Researcher: The target is a bacterial thioesterase domain-containing protein. The site mixes nonpolar side chains with acidic groups and exposed backbone, so a binder must cover greasy surface without stranding polar atoms away from water.

Target: MADDPTPDSPFPLASGTSLDQTLGIQYVEVSGDRVVATMPVGPRVHQPMGVLHGGASVVLAESVASVGATSAALPEKVAMGMEINANHLRSVREGLLRATATPLHNGRTTAVWEVRIEDERERLVCVSRVTLALVAADKR

Starting minibinder: MKAKIEIFQTEEEARKKIDELGATFVETIRKDPGSFLSKFVTKDGRRVFLMGTNGQYILIVYDKN

A model of the two together, with the target as the first chain:
């Protein structure tokens, strides 16, 4: 078994690939009450018929909701996803998606965020609701 | 004004801002492949968090209020 022997540092060099990197997710705005990010649609996120895979939209939604909920719960807590639902409302073959996450609830132990994903014409592609557990922001 | 958040495209820019705040590293709260969350504190007690993901650095600064 290989443990990571690297000591804690303020800028840990992460090896490997995050899901955000794999899908090309880029954060545009982050606050405790709003997160905006983009994701390109191309072959990496296509389903076999050449349109955006609904699962890729779910990853984008969970990512933006997690960042938003964590930004709202800090300094005391961070967010971990518990449940996500999604309604896929429009097919997309190419272009840039824009996800906007806003809170419905920022509680003591749970948060609920809504994510709207739109295409370049601002048409709704996916709407999601994400439930997140809020856990202590201490090193574990 | 609970938190001020800025997004940086390089580690150097993020490090420069942390230095300007006079913030001292406390701990890495989470480290995953391709992402991390680190905590800092300024001399006057403001809590500062740095979230790294996909080559972006999201700096979150809390006022003492």
């Amino acid at each position: 078994m290989a443990d990571d022997p690297t000591p804690d540092s303020p800028f840990p060099l992460a090896s490997g690939t995050s899901l955000d990197q794999t899908l090309g997710i880029q954060y545009v705005e982050v606050s405790g009450d709003r997160v905006v990010a983009t994701m390109p649609v191309g072959p990496r996120v296509h389903q076999p018929m050449g349109v955006l895979h609904g699962g890729a939209s779910v990853v984008l939604a969970e990512s933006v909701a997690s960042v938003g909920a964590t930004s709202a719960a800090l300094p005391e807590k961070v967010a971990m996803g518990m449940e996500i639902n999604a309604n896929h409302l429009r097919s997309v073959r190419e272009g840039l998606l824009r996800a906007t996450a806003t809170p419905l609830h920022n509680g003591r132990t749970t948060a609920v965020w809504e994510v709207r994903i739109e295409d370049e014409r601002e048409r709704l592609v996916c709407v999601s609701r994400v439930t997140l557990a809020l856990v202590a922001a201490d090193k574990r | 004004m609970k938190a001020k958040i800025e997004i940086f495209q390089t580690e150097e820019e993020a490090r420069k801002k942390i230095d300007e705040l006079g913030a001292t590293f406390v701990e890495t709260i989470r480290k995953d492949p391709g992402s991390f969350l680190s905590k800092f504190v300024t001399k006057d007690g403001r809590r500062v968090f740095l979230m790294g993901t996909n080559g972006q650095y999201i700096l979150i600064v809390y006022d003492k209020n």

Modeller: All structures and binding changes here are computed, and none is confirmed by measurement. Each step is compared with the working design, the best so far, and every mutation is in the binder.

Researcher: Does Phe40Trp favour or disfavour binding?

Modeller: It is predicted to do neither, so Phe40 stays. On strand 3, the larger ring keeps target Pro10 and reaches target Phe11, but binder Thr28 and Ser38 lose hydrogen bonds to that loop's backbone. Gain and loss may cancel.

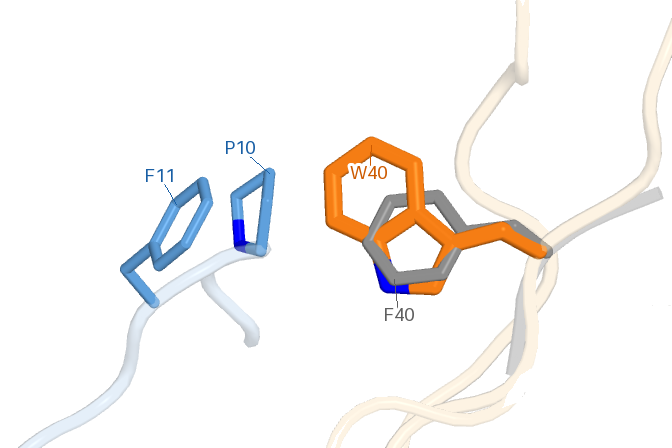
Phe40Trp, with the old side chain gray, the new one orange, and target Pro10 and Phe11 blue. Dashes in these pictures mark polar contacts in a single prediction; the description keeps to bonds found in a majority of the models.

Researcher: Does Ile7Gln improve binding, or is it a liability?

Modeller: It's a predicted liability. Ile7, on strand 1, lies along target Tyr27 through Val30. The glutamine variant cannot be placed reliably, so lost nonpolar contact is only a plausible explanation.

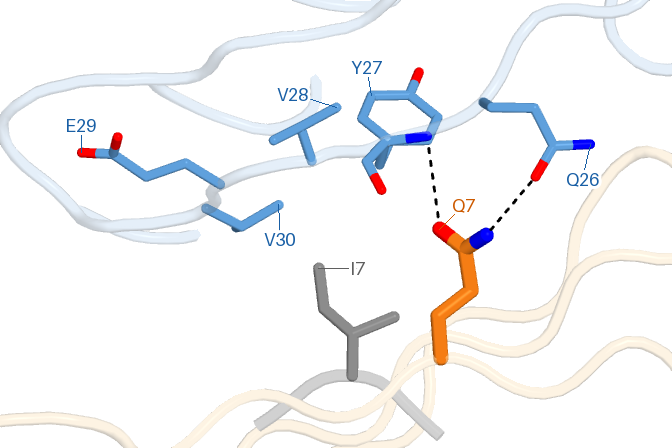
Ile7Gln beside target Gln26 through Val30.

Researcher: Rate Glu11Ala as positive, negative or null for affinity.

Modeller: Null, by prediction, and it is not kept. Either residue touches target Phe11 from helix 1, suggesting the carboxylate adds little. Binder Arg30 gains a hydrogen bond to the backbone of target Ala79, without evident benefit.

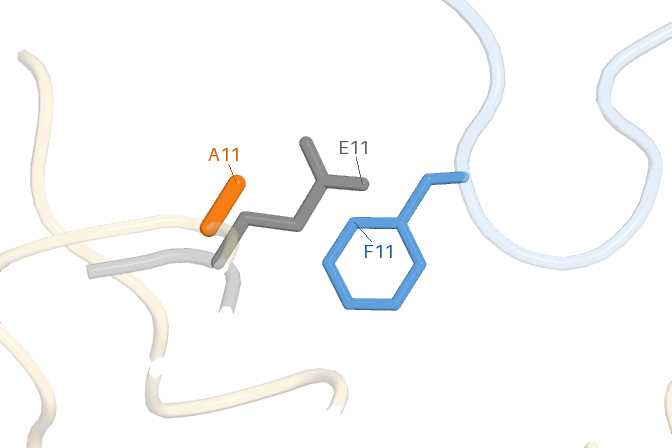
Glu11Ala beside target Phe11.

Researcher: Does Asn54Ser leave binding better or worse?

Modeller: Far better in the prediction, and it enters the working design. This loop residue keeps its hydrogen bond to the backbone of target Ile25, while trading contact with target Asp20 and Gln21 for Tyr27. Serine probably supplies the same bond with less crowding.

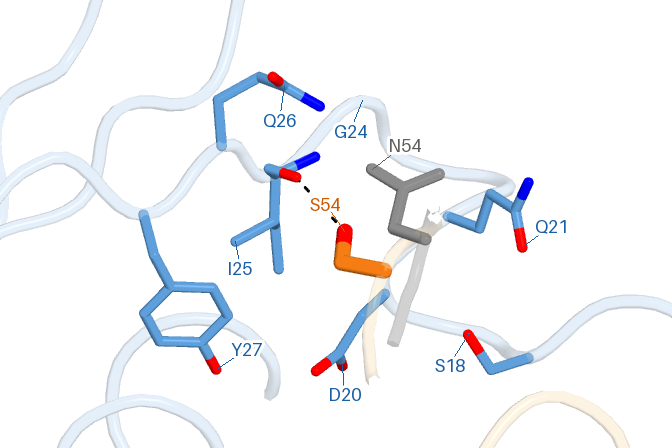
Asn54Ser among target Asp20, Gln21, Ile25 and Tyr27.

Researcher: Comment on whether Ser38Trp/Met51Val favours binding.

Modeller: It is expected to disfavour binding strongly. On strand 3, tryptophan touches target Pro10 and Leu13 but gives up serine's hydrogen bond to the Pro10 backbone. On strand 4, the shorter valine loses methionine's reach to target Val67 and Thr70. Either loss could be responsible.

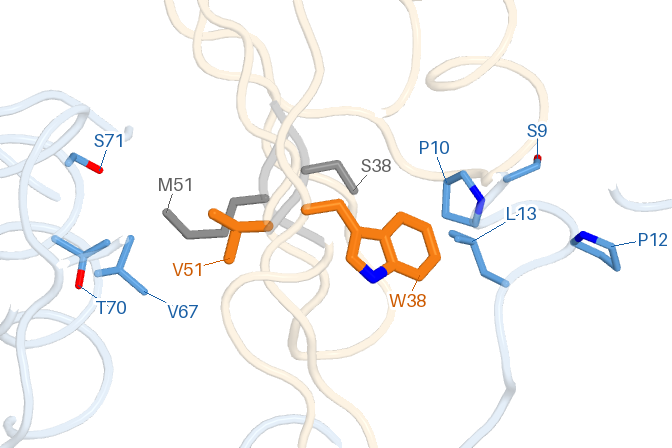
Ser38Trp/Met51Val with target Pro10, Leu13, Val67 and Thr70.

Researcher: Is Glu11Tyr/Ser54His an improvement or a liability?

Modeller: A large liability, as modelled. Tyr11 meets target Pro7 instead of Phe11. His54 exchanges the hydrogen bond to target Ile25 for bonds to target Asp20 and Ser63, and the whole binder shifts. The added bulk may force a poorer fit, though neither mutation is isolated.

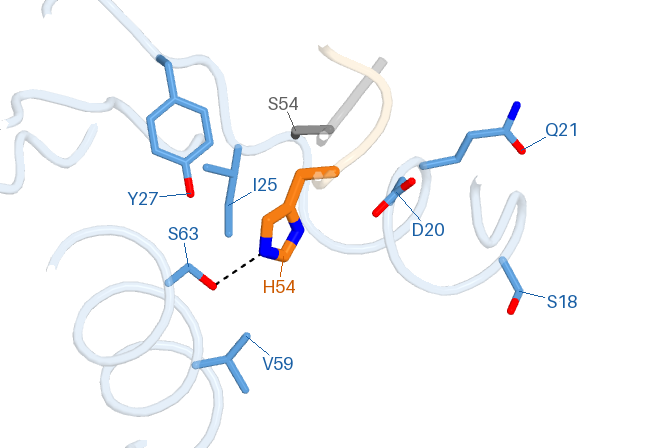
Ser54His among target Asp20, Ile25, Tyr27 and Ser63.

Researcher: How does Asp32Lys rate for affinity?

Modeller: Most likely null, on the prediction, so Asp32 stays. This strand 2 aspartate has no stable partner, and lysine only grazes target Ala14. A salt bridge appears between binder Arg47 and target Glu76, with no apparent payoff.

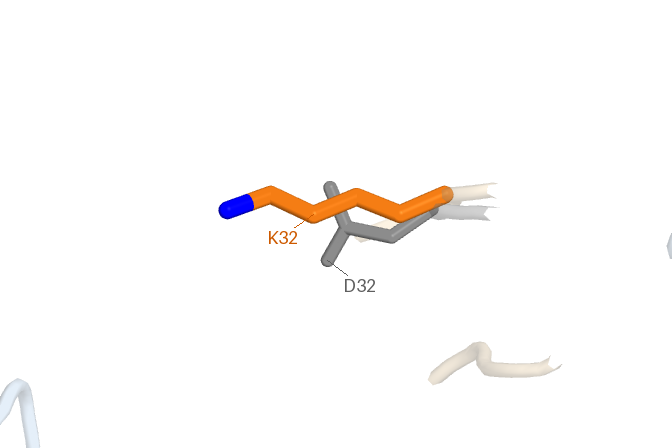
Asp32Lys, with no target residue near enough to draw.

Researcher: Tell me whether Leu37Phe makes binding better or worse.

Modeller: Worse, as computed. From strand 3, the ring keeps leucine's contact with target Leu74 and adds Val78, but binder Met51 loses target Thr70, and binder Ser54 loses its contact with target Tyr27. Despite gains elsewhere, the ring may disturb the surrounding fit.

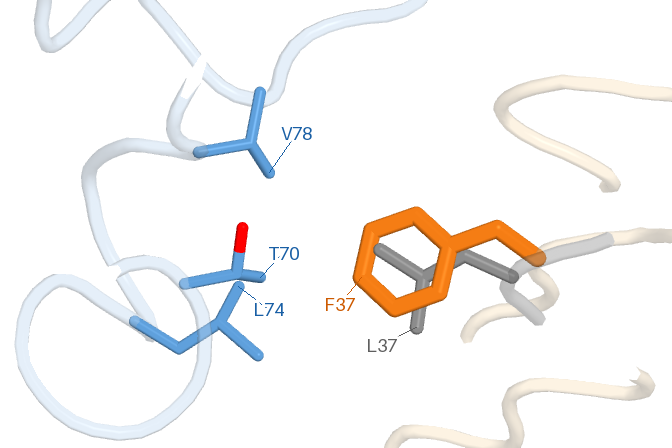
Leu37Phe beside target Thr70, Leu74 and Val78.

Researcher: Does Met1Arg/Phe40Leu favour or disfavour binding?

Modeller: It favours predicted binding, and both mutations are carried forward. At the binder's N-terminus, arginine keeps methionine's contact with target Pro75, adding hydrogen bonds to the target backbone at Ala72 and Leu74 and a salt bridge to target Glu76. Leu40 touches target Pro10, as phenylalanine does. The new polar contacts are a tempting explanation, but the credit belongs to the pair.

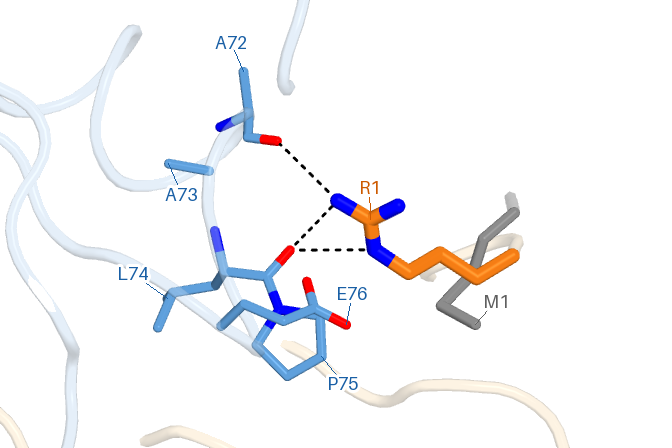
Met1Arg beside target Ala72 through Glu76.

Researcher: Does Leu50Tyr help binding, or is it a liability?

Modeller: It's a severe liability in the prediction. Either side chain meets target Pro10 and Phe11 from strand 4. With tyrosine, however, binder Ala14 and Phe36 lose target Phe11, and binder Ser38 loses its hydrogen bond to target Pro10. The larger ring probably crowds the space that holds this target loop.

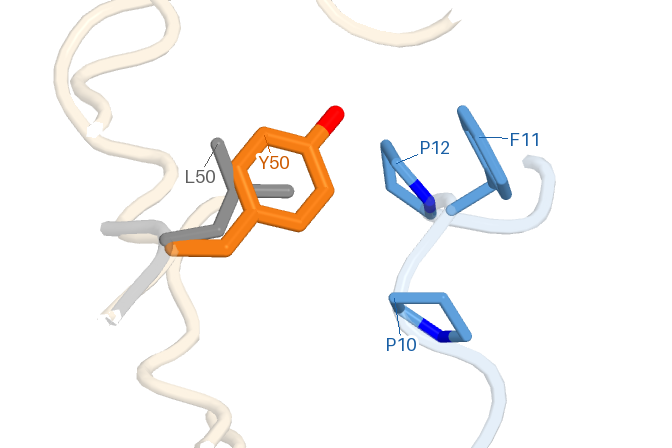
Leu50Tyr beside target Pro10, Phe11 and Pro12.

Researcher: Rate Phe25Gln for affinity.

Modeller: The expected effect is null, and Phe25 remains. Both residues lie against target Asp8, Ser9 and Pro10 from strand 2. Glutamine adds a hydrogen bond to the Ser9 backbone, perhaps compensating for the missing ring.

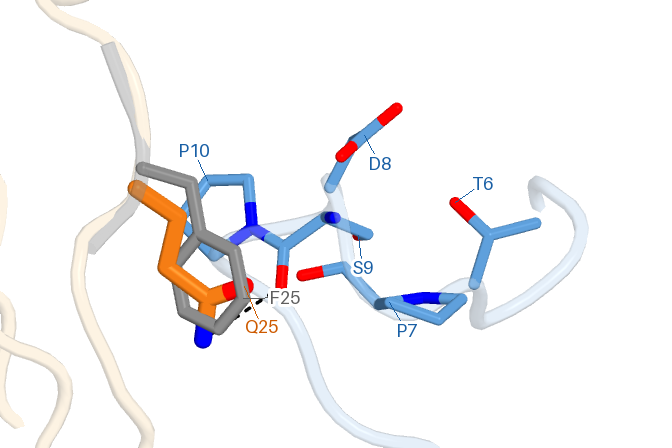
Phe25Gln beside target Asp8, Ser9 and Pro10.

Researcher: Is binding better or worse with Glu11Asp?

Modeller: Neither; predicted binding is about equal, so Glu11 stays. The shorter acid still touches target Phe11. As with alanine, glutamate's full length seems unnecessary.

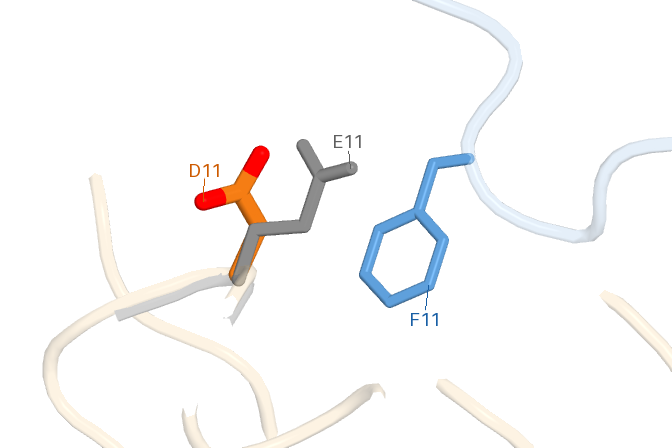
Glu11Asp beside target Phe11.

Researcher: Comment on how Met51Ile/Ser54Asp affects binding.

Modeller: It strongly disfavours modelled binding. Ile51 loses target Val67 and only brushes Thr70. Asp54 retains the hydrogen bond to target Ile25 but puts a negative charge near target Asp20. Repulsion and lost packing are both plausible causes, and this step cannot separate them.

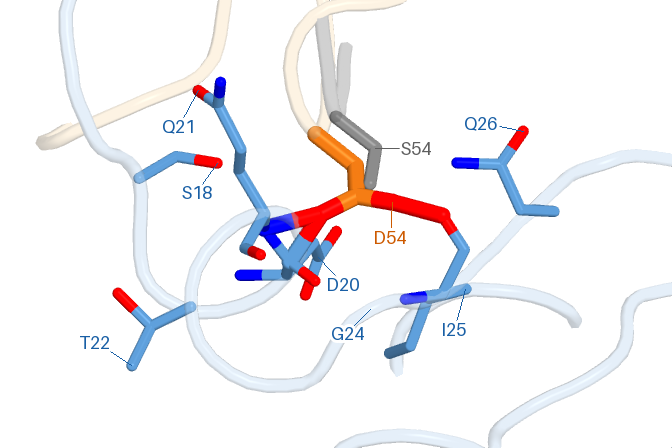
Ser54Asp among target Asp20, Gln21 and Ile25.

Researcher: Does Ile5Val improve binding, or is it a liability?

Modeller: Neither; it's computed to be neutral and is not adopted. On strand 1, valine keeps target Val30 and lets go of target Ser31, suggesting that the latter contact matters little.

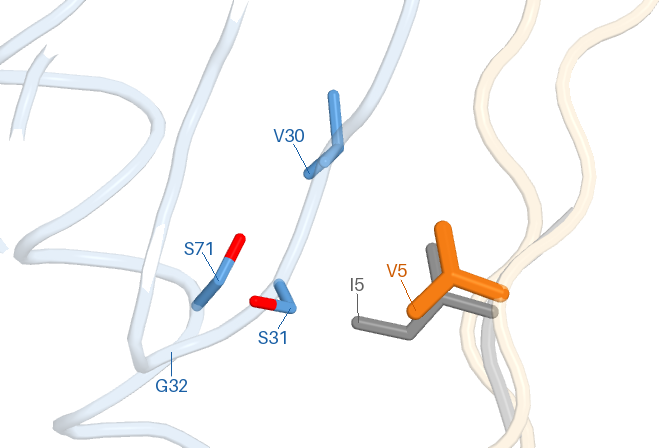
Ile5Val beside target Val30 and Ser31.

Researcher: Is Ile29Ser positive, negative or null?

Modeller: Negative for predicted affinity. Ile29, on strand 2, rests against target Ala137, whereas serine finds no lasting partner. Binder Ala14 and Phe36 also lose target Phe11. A nonpolar side chain here may help seat the wider interface.

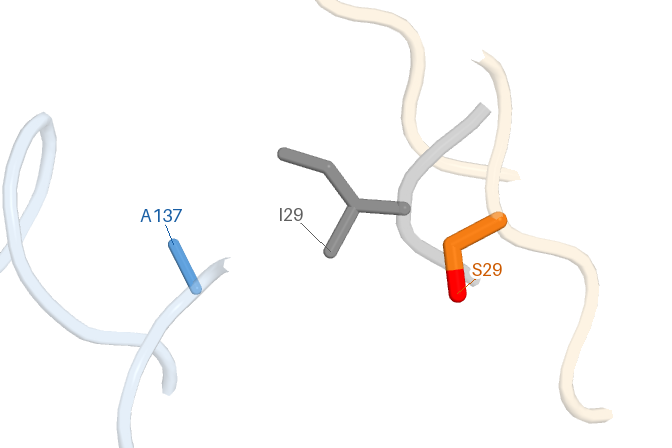
Ile29Ser beside target Ala137.

Researcher: Tell me whether Tyr62Phe binds better or worse than the working design.

Modeller: Better, by prediction, and it is kept. On strand 5, the ring still lies against target Leu74 and Pro75, but tyrosine's hydrogen bond to the Leu74 backbone is gone. The contacts alone don't explain the gain; possibly that bond fails to repay the cost of stripping water from the hydroxyl.

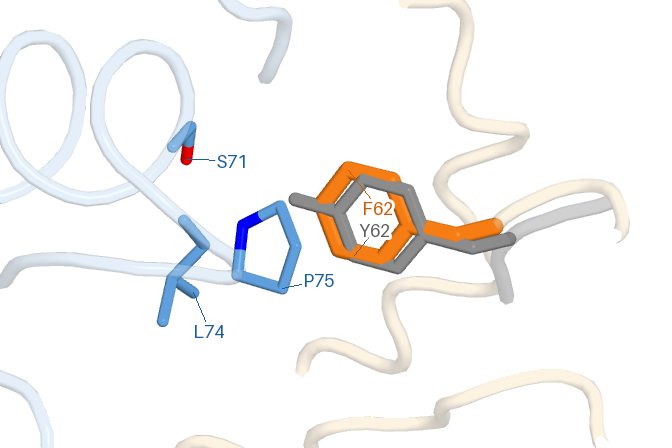
Tyr62Phe beside target Ser71, Leu74 and Pro75.

Researcher: Does Ile7Lys/Gly34Leu favour or disfavour binding?

Modeller: It is predicted to disfavour binding heavily. Lys7 keeps most of isoleucine's contacts and hydrogen-bonds to the backbone of target Val28. In a binder loop, Gly34 only skims target Ser15 through Ser18, while leucine reaches target Leu19 and Asp20. Binder Ser54 loses its hold on target Ile25 and Tyr27. Charge against nonpolar surface, new loop bulk, or both may be at fault.

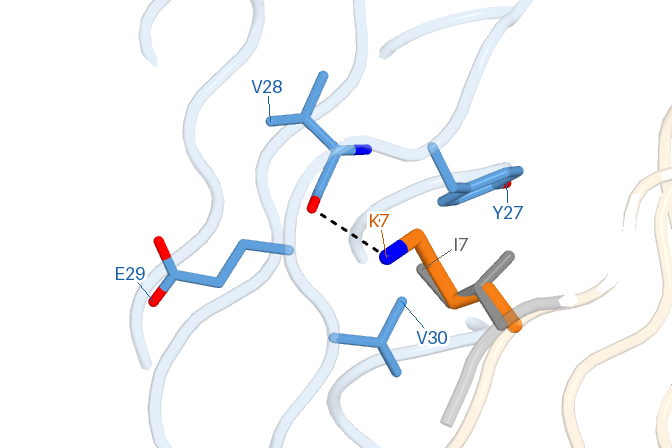
Ile7Lys beside target Tyr27 through Val30.

Researcher: Is Ile7Val/Phe49Glu an improvement or a liability?

Modeller: A major predicted liability. Of the target stretch from Tyr27 to Val30, valine retains only Val30. On strand 4, Glu49 still meets target Leu74 and Pro75, but offers these nonpolar residues a carboxylate in place of a ring. Binder Met51 also loses target Val67. Each mutation's share is unresolved.

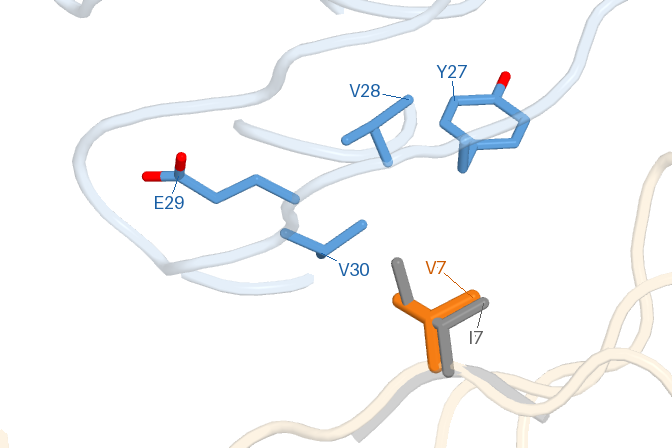
Ile7Val beside target Tyr27 through Val30.

Researcher: Which design comes out best overall?

Modeller: The one carrying Met1Arg/Phe40Leu/Asn54Ser/Tyr62Phe. It is predicted to bind far better than the start, and its interface is modelled with confidence.

Final sequence: RKAKIEIFQTEEEARKKIDELGATFVETIRKDPGSFLSKLVTKDGRRVFLMGTSGQYILIVFDKN

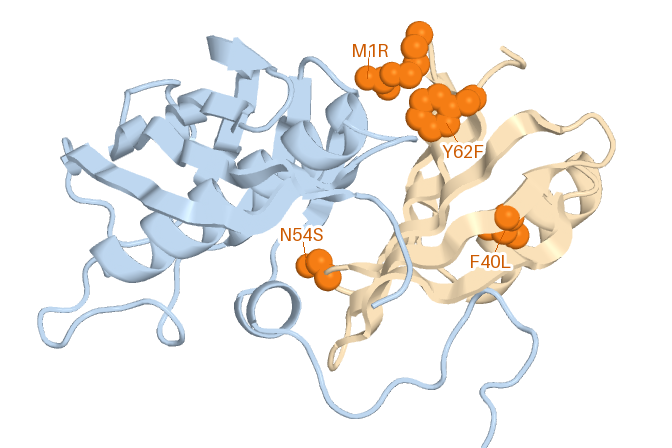
The final complex, with the target pale blue, the binder pale orange, and the Met1Arg/Phe40Leu/Asn54Ser/Tyr62Phe side chains as orange spheres.

Researcher: What does this target want from a binder?

Modeller: The predictions favour closely fitted nonpolar surface, edged with hydrogen bonds to the target backbone. Target Pro10 and Phe11 nestle among binder Ala14, Ile18, Phe36, Leu40 and Leu50, with binder Ser38 bonding to the backbone. Binder Ile7 covers the target strand from Tyr27 to Val30, binder Ile29 meets target Ala137, and binder Met51 reaches target Val67 and Thr70.

Against target Leu74 and Pro75, they favour the binder's Phe49 and Phe62 rings, with no hydroxyl at 62. Near target Asp20 and Ile25, they favour small, neutral serine at binder position 54. Binder Arg1 is supported only together with Leu40, and its polar contacts do not persist in the final model. Binder positions 5, 11, 25 and 32 tolerate some change.

The predictions argue against aromatic bulk at binder positions 37 and 50, glutamine at 7 and serine at 29. Evidence from paired mutations alone also warns against histidine or aspartate at 54, valine or isoleucine at 51, tryptophan at 38 and an acid at 49. A new contact seems worth little if it unsettles the packing already there.